User: The target is a chorismate mutase domain-containing protein from Rhizobium.

Target sequence: MGAIETELEMVERHVCRGEFIIAEQRSRIEQLSQQSFPIGEAEDLLRLFLEIQRQHVAHRDRLIRKSRS

Starting nanobody, numbered sequentially: EVQLVESGGGLVQPGGSLRLSCAASGRTSDIEDMAWFRQAPGQEREFVAGIEWKSGRTLYADSVRGRFTNSRDNSKNTLYLQMNSLRAEDTAVYYCAAIPWPLGDSMNIPRAWKYWGQGTLVTVSS

Computed backbone of the complex, before any changes:
Amino acid sequence: MGAIETELEMVERHVCRGEFIIAEQRSRIEQLSQQSFPIGEAEDLLRLFLEIQRQHVAHRDRLIRKSRS
Amino acid sequence: EVQLVESGGGLVQPGGSLRLSCAASGRTSDIEDMAWFRQAPGQEREFVAGIEWKSGRTLYADSVRGRFTNSRDNSKNTLYLQMNSLRAEDTAVYYCAAIPWPLGDSMNIPRAWKYWGQGTLVTVSS
């Protein structure tokens, strides 16, 4: 919390973090499926993560449009 | 590697007040959202209050709105829950949670949270 980070830099970090979280969740679903365990709850969580990520991406895109002026 | 330690629980009469603390340590710069949850015996973990680190935006469960106040001391990496006008139904173990990714309006979903404390017991009894 010591360095000054622009709002755009912050949101880009969150988008990058979200990509990693989503990849991990897809890997968990694959592992469950390979072991013939139910995947419905894991898929529901993935849908939630994708919606959260969509919001972060939209936030980044809004800031990019704002900075062009 | 974030560790969370709750404190401030205890026995209080209905109508009373308590202030809970959650001290964060470890890689605290990774924390983006924090929240309080609670769990009464035989029930699932229930969202109480959440806070977004950067904006200061708070979200409250309807059952505590107007009675509980969430706040954060940035210099101490500590989340507080001021609980006023306590009722018997507030009796529960209170847990602090943190995550290195903003959850937005999804703060109320326990499975989405990464780091948890061990809890502090609040008993409201006449």

Expert: Every structure and binding outcome here is a prediction drawn from a modelled interface, with nothing measured.

User: The first round is A112N, in the binder's CDR3. Ala112 grazes target Leu45, Leu48 and Phe49. What happens?

Expert: The modelled interface deteriorates sharply, so the starting design remains the incumbent. No reliable pose emerges, but a polar amide is probably ill suited to these three hydrophobic side chains.

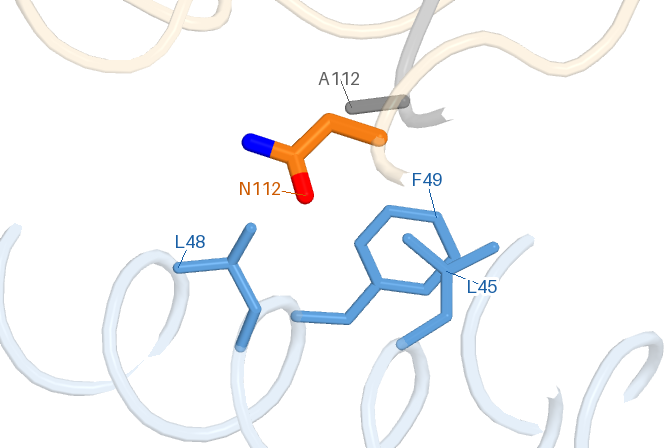
A112N beside target Leu45, Leu48 and Phe49, with the old side chain gray, the new one orange and target residues blue. Throughout, dashed lines are the polar contacts of just the one model drawn; the discussion ignores those that don't recur across predictions.

User: What about E32G, in CDR1? Glu32 forms a salt bridge with target Arg13, and both hydrogen-bonds to and packs against His14.

Expert: It is inferior by the score and is dropped. The binder's placement becomes uncertain. Glycine has no side chain to supply those interactions, which likely explains the loss.

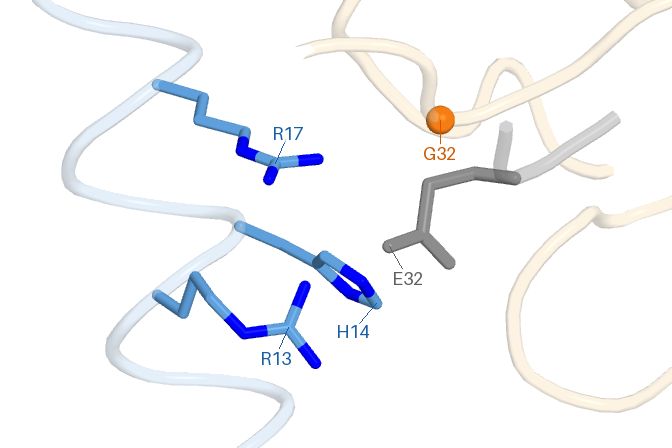
E32G with target Arg13, His14 and Arg17.

User: Next is L103Y+A112V, both in CDR3. Leu103 brushes target Ile52, while Ala112 has its light contacts with Leu45, Leu48 and Phe49.

Expert: The pair is predicted to destabilize the complex greatly, and neither edit is kept. There is no dependable pose. A bulky ring or a branched valine might fit poorly, but their effects cannot be separated.

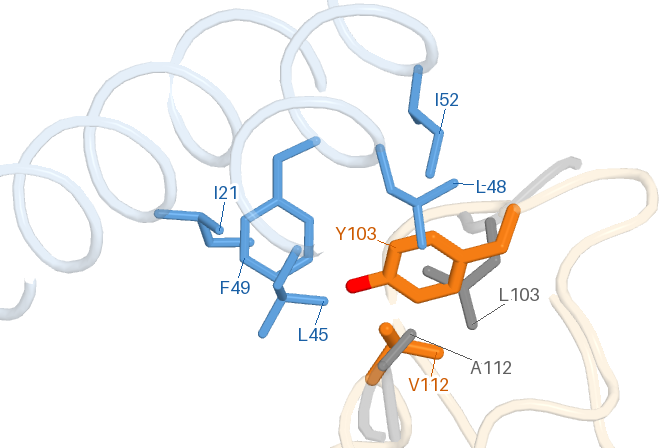
L103Y+A112V with target Ile21, Leu45, Leu48, Phe49 and Ile52.

User: How does W53S fare? Trp53, in CDR2, has no consistent contact with the target.

Expert: The score is essentially unchanged, and the incumbent stays. Ser53 makes no lasting contact either. Elsewhere, binder Ser29 gains a backbone hydrogen bond to target Arg17, while binder Trp101 loses its hydrogen bond and packing with His14. These shifts may cancel out.

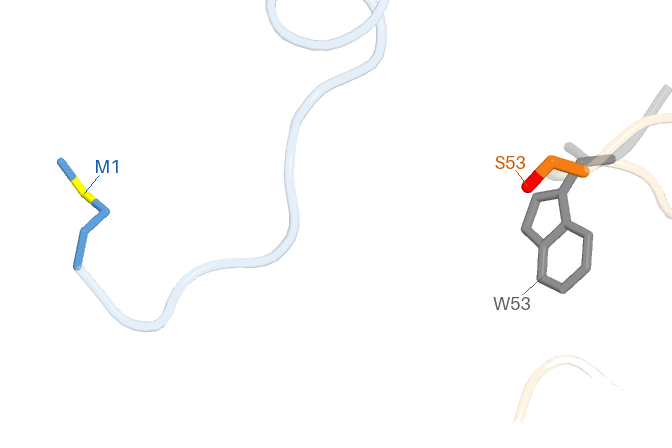
W53S with target Met1.

User: And R111K+A112G, in CDR3? Arg111 makes a salt bridge with target Glu41, and Ala112 sits at the edge of the hydrophobic patch around Leu48.

Expert: The predicted effect is strongly negative, so both are discarded. No convincing pose results. Lysine keeps the charge with less reach, and glycine removes a methyl group and loosens the backbone; either could contribute.

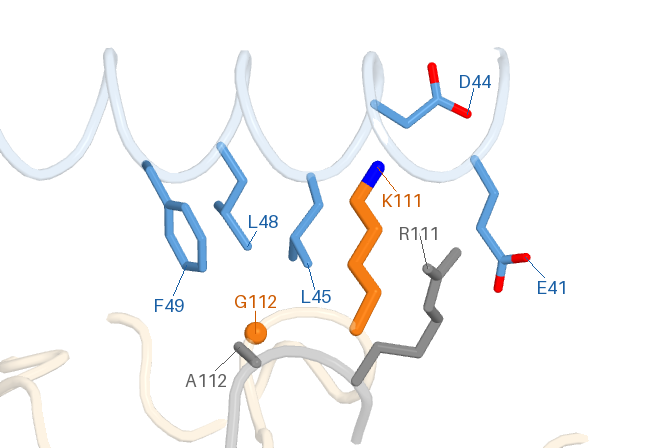
R111K+A112G with target Glu41, Asp44, Leu45, Leu48 and Phe49.

User: E32D+R111Y changes two salt-bridging residues: Glu32, which meets target Arg13 and His14, and Arg111, which meets Glu41. What follows?

Expert: The modelled interface deteriorates, and the incumbent holds. The pose is unresolved. Aspartate may be too short to replace glutamate, and tyrosine lacks arginine's charge, but neither can be blamed alone.

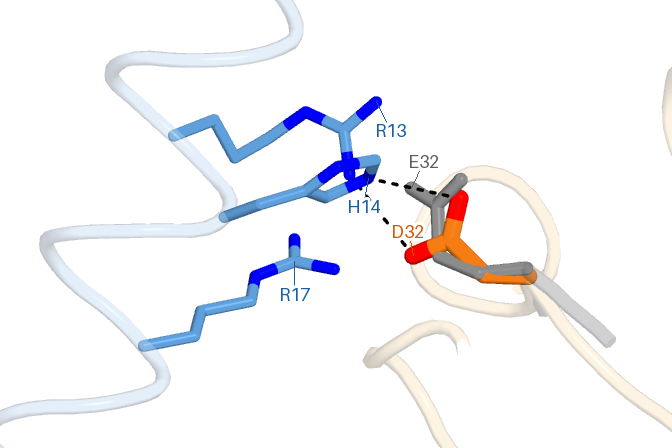
E32D with target Arg13, His14 and Arg17.

User: What does S106L do? Ser106, in CDR3, rests against target Leu48.

Expert: It is predicted to destabilize the complex and is set aside. The model cannot place this variant with confidence, so the cause is unclear. A hydrophobic neighbour evidently does not guarantee that a greasier side chain helps.

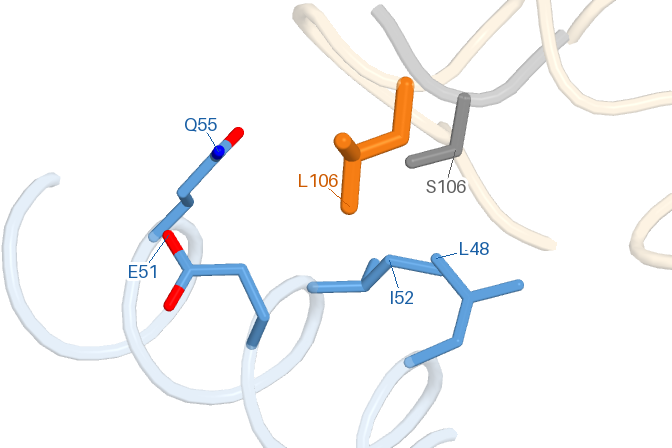
S106L with target Leu48, Glu51, Ile52 and Gln55.

User: Now L103P+A112D. Leu103 lightly touches target Ile52, and Ala112 skims Leu45, Leu48 and Phe49.

Expert: This pair is far inferior by the score and goes no further. With no trustworthy pose, the reasons are tentative: proline could distort the loop, and aspartate would bring a charge against a hydrophobic surface.

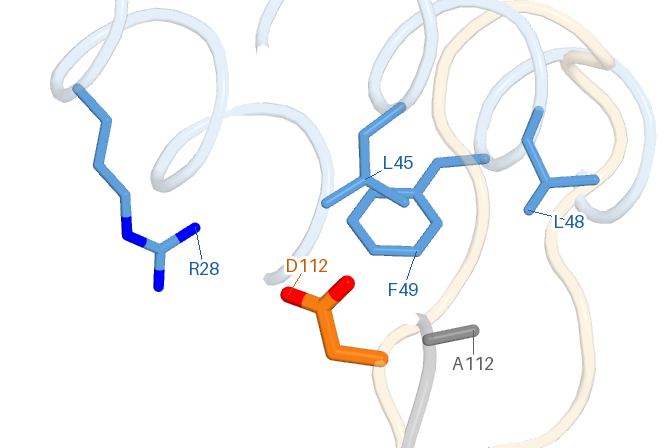
A112D laid onto the earlier design's pose, with target Arg28, Leu45, Leu48 and Phe49.

User: What about L103V alone, at that same light contact with target Ile52?

Expert: The predicted effect is negative, so Leu103 stays. The pose is uncertain. Since leucine hardly meets the target, it may matter more for the shape of CDR3, which valine might support less well.

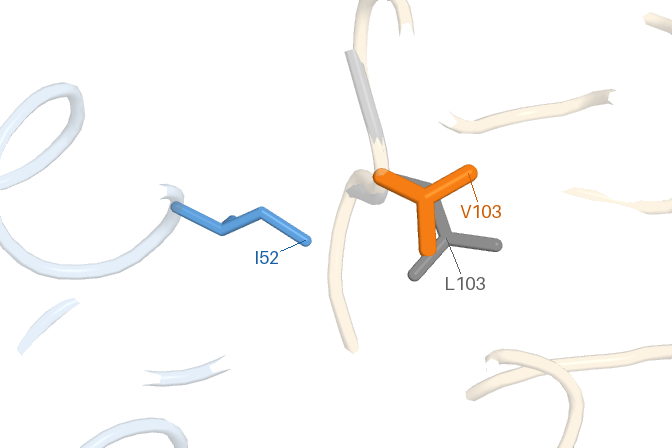
L103V with target Ile52.

User: And S106V, where the serine packs against target Leu48?

Expert: Again the modelled interface deteriorates, leaving the incumbent in place. No clear pose is found. Both valine and leucine do worse here, suggesting that a purely hydrophobic side chain is a poor replacement for serine.

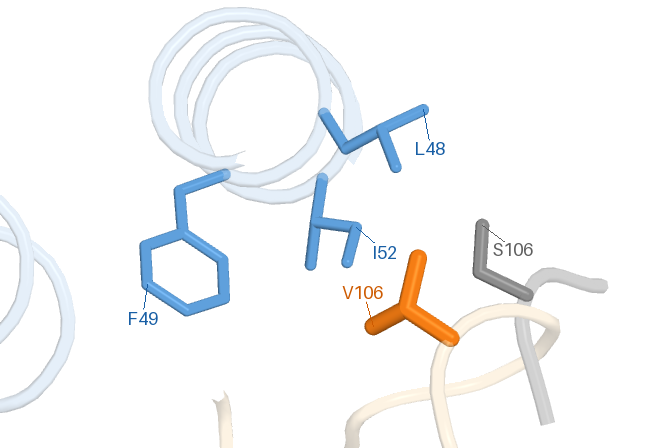
S106V with target Leu48, Phe49 and Ile52.

User: The next round is P100L, in CDR3. Pro100 packs against target Arg17 and hydrogen-bonds to it through the backbone.

Expert: P100L is superior by the score and becomes the incumbent. Yet Leu100 only grazes Arg17, and binder Arg27 now lies near that same positive charge. The contacts do not explain the gain; releasing proline's backbone constraint is one possibility.

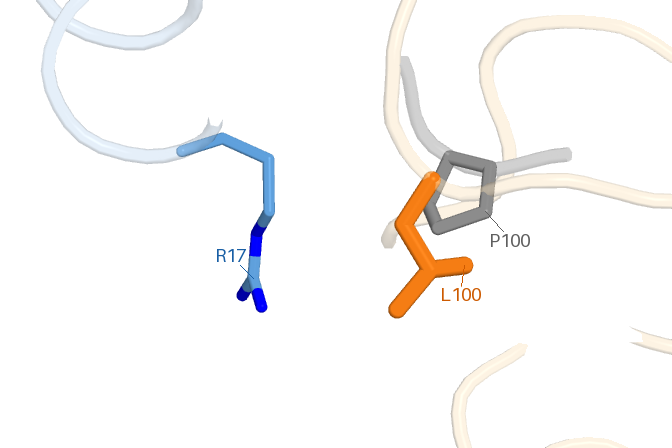
P100L with target Arg17.

User: On that background, what does I109D do? Ile109, in CDR3, leans on target Leu48.

Expert: It is predicted to stabilize the complex and is carried forward with P100L. Asp109 still packs against Leu48 and gains no salt bridge, so the contacts offer no clear reason. Perhaps aspartate favors a suitable loop shape.

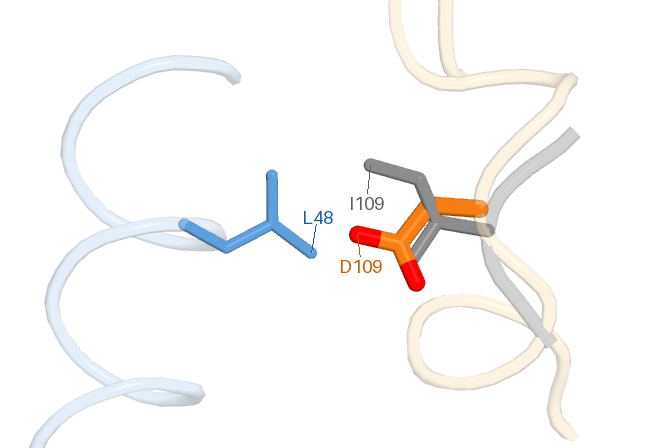
I109D with target Leu48.

User: Then K54R+L100P. Lys54, in CDR2, sits near the like charge of target Arg13. In the current model, Leu100 packs against Arg17 and makes a backbone hydrogen bond to it.

Expert: The modelled interface deteriorates badly, so Lys54 and Leu100 remain. Arg54 packs against target Met10, and Pro100 keeps the hydrogen bond but not the packing. Binder Asp30 gains a salt bridge and a backbone hydrogen bond with Arg17, so added contacts need not mean a better prediction. Undoing P100L plausibly costs something, though K54R may share responsibility.

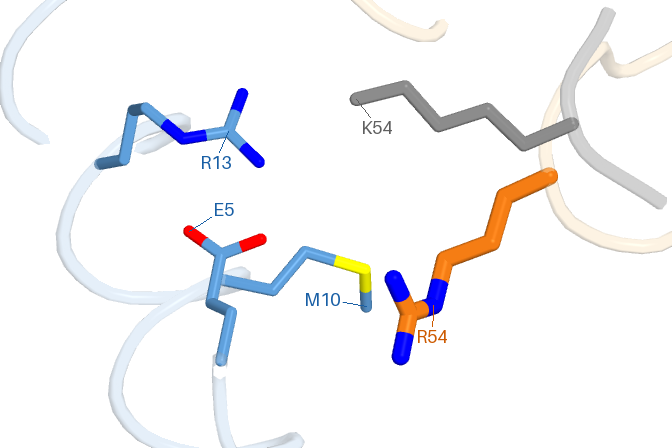
K54R with target Glu5, Met10 and Arg13.

User: How about P102H+A112L? Pro102, in CDR3, packs against target His14 and His56, with a backbone hydrogen bond to His56. Ala112 just reaches Leu48 and Phe49.

Expert: The predicted effect is positive, and both edits join the incumbent. His102 preserves proline's contacts, while Leu112 packs against Leu48, Phe49 and Ile52. Binder Glu32 loses its hydrogen bond to His14, and Asp109 leaves Leu48. Fuller coverage of the hydrophobic patch is a plausible reason, but the gain belongs to the pair.

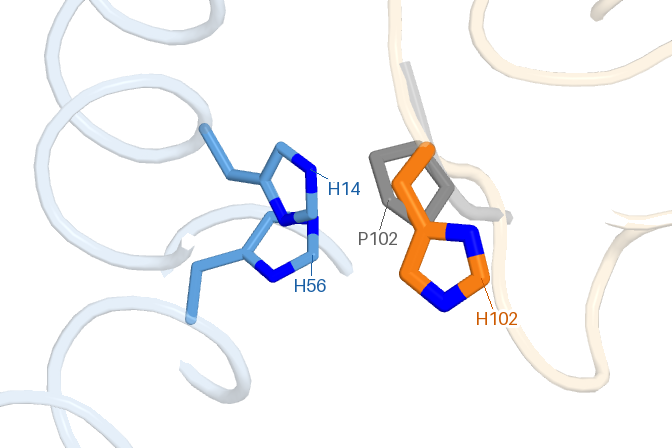
P102H with target His14 and His56.

User: Next is R27K+R111D. Arg27, in CDR1, has no persistent target contact, and Arg111 now only brushes target Asp44, Leu45 and Leu48.

Expert: Together they are predicted to destabilize the complex severely, and both arginines stay. The pose is unreliable. Asp111 could be repelled by target Asp44 and nearby Glu41, although its effect is not isolated.

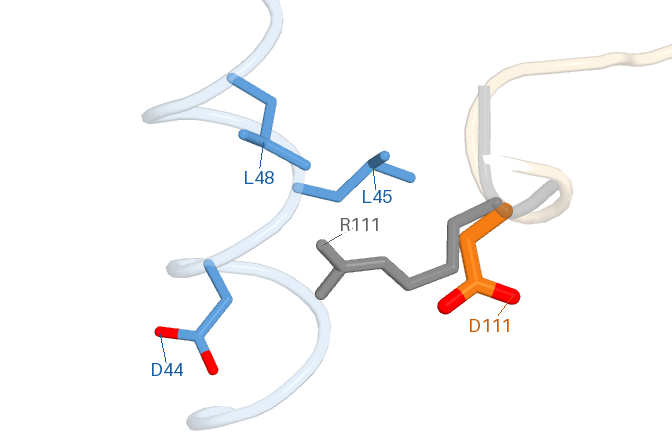
R111D laid onto the earlier design's pose, with target Asp44, Leu45 and Leu48.

User: What happens with L112I? Leu112 lies against target Leu48, Phe49 and Ile52.

Expert: Isoleucine is inferior by the score, so leucine is retained. Ile112 keeps Leu48 and Ile52 but loses Phe49. Branching closer to the backbone probably fits this patch less well, suggesting that shape matters along with hydrophobicity.

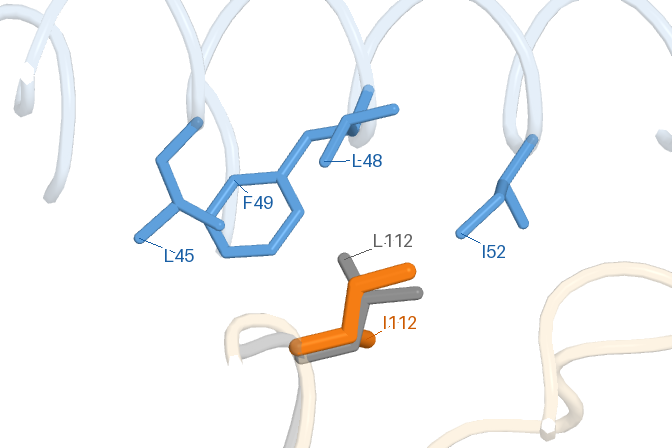
L112I with target Leu45, Leu48, Phe49 and Ile52.

User: And S106R? In the incumbent, Ser106 packs against target Ile52.

Expert: The predicted effect is about neutral, and serine stays. Arg106 keeps the Ile52 contact and adds a salt bridge to target Glu51, which may be too exposed to yield much. Its tolerance, where leucine and valine lost on the earlier background, hints that this position prefers polarity.

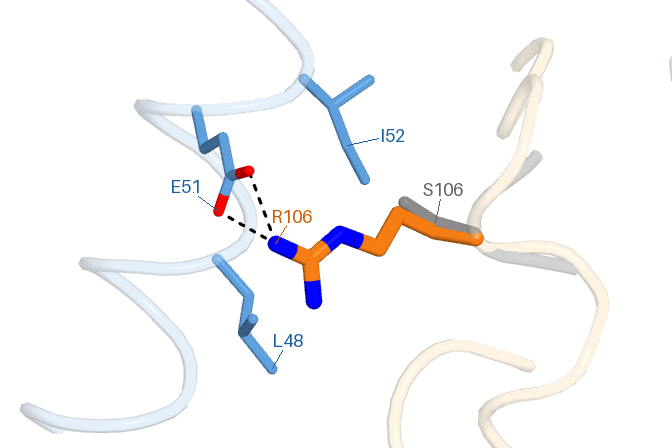
S106R with target Leu48, Glu51 and Ile52.

User: What about W101E, in CDR3? Trp101 hydrogen-bonds to the backbone of target His14 and packs against His14, Arg17, Gly18, Ile21, Phe49, Ile52, Gln53 and His56.

Expert: The modelled interface deteriorates drastically, and the edit is rejected. No credible pose remains. Glutamate likely cannot fill the space of the indole ring, and it brings a charge into a partly hydrophobic pocket.

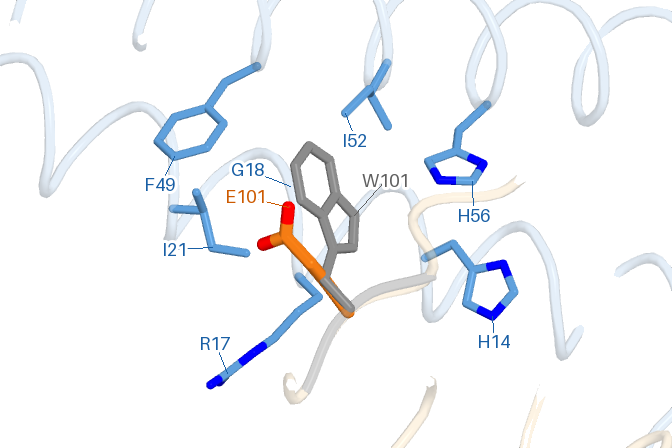
W101E laid onto the earlier design's pose, with target His14, Arg17, Gly18, Ile21, Phe49, Ile52 and His56.

User: Which design is best overall?

Expert: The one carrying P100L+P102H+I109D+A112L. It is far superior to the start by the score, and its interface is modelled with confidence.

Final sequence: EVQLVESGGGLVQPGGSLRLSCAASGRTSDIEDMAWFRQAPGQEREFVAGIEWKSGRTLYADSVRGRFTNSRDNSKNTLYLQMNSLRAEDTAVYYCAAILWHLGDSMNDPRLWKYWGQGTLVTVSS

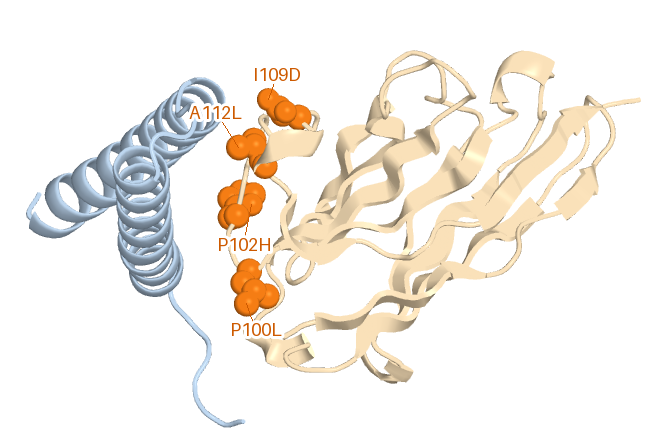
The whole final complex, with the target pale blue, the binder pale orange and side chains that differ from the start as orange spheres.

User: So what does this target want from a binder?

Expert: The predictions favor a large aromatic anchor, binder Trp101, between the target's helices from His14 to Ile21 and from Phe49 to His56. Beside it, they favor leucine at 112 to cover target Leu48, Phe49 and Ile52, and glutamate at 32 to pair with Arg13.

Binder Leu100 and His102 supply backbone hydrogen bonds to target Arg17 and His56, though histidine's own benefit is not isolated. Leucine is preferred at 103, a polar residue at 106 beside target Ile52, and aspartate at 109 for reasons the contacts leave open. Arginine is the safer choice at 111, since every replacement comes in a losing pair.

The predictions argue against glutamate at 101, glycine at 32, asparagine or isoleucine at 112, valine at 103, and leucine or valine at 106.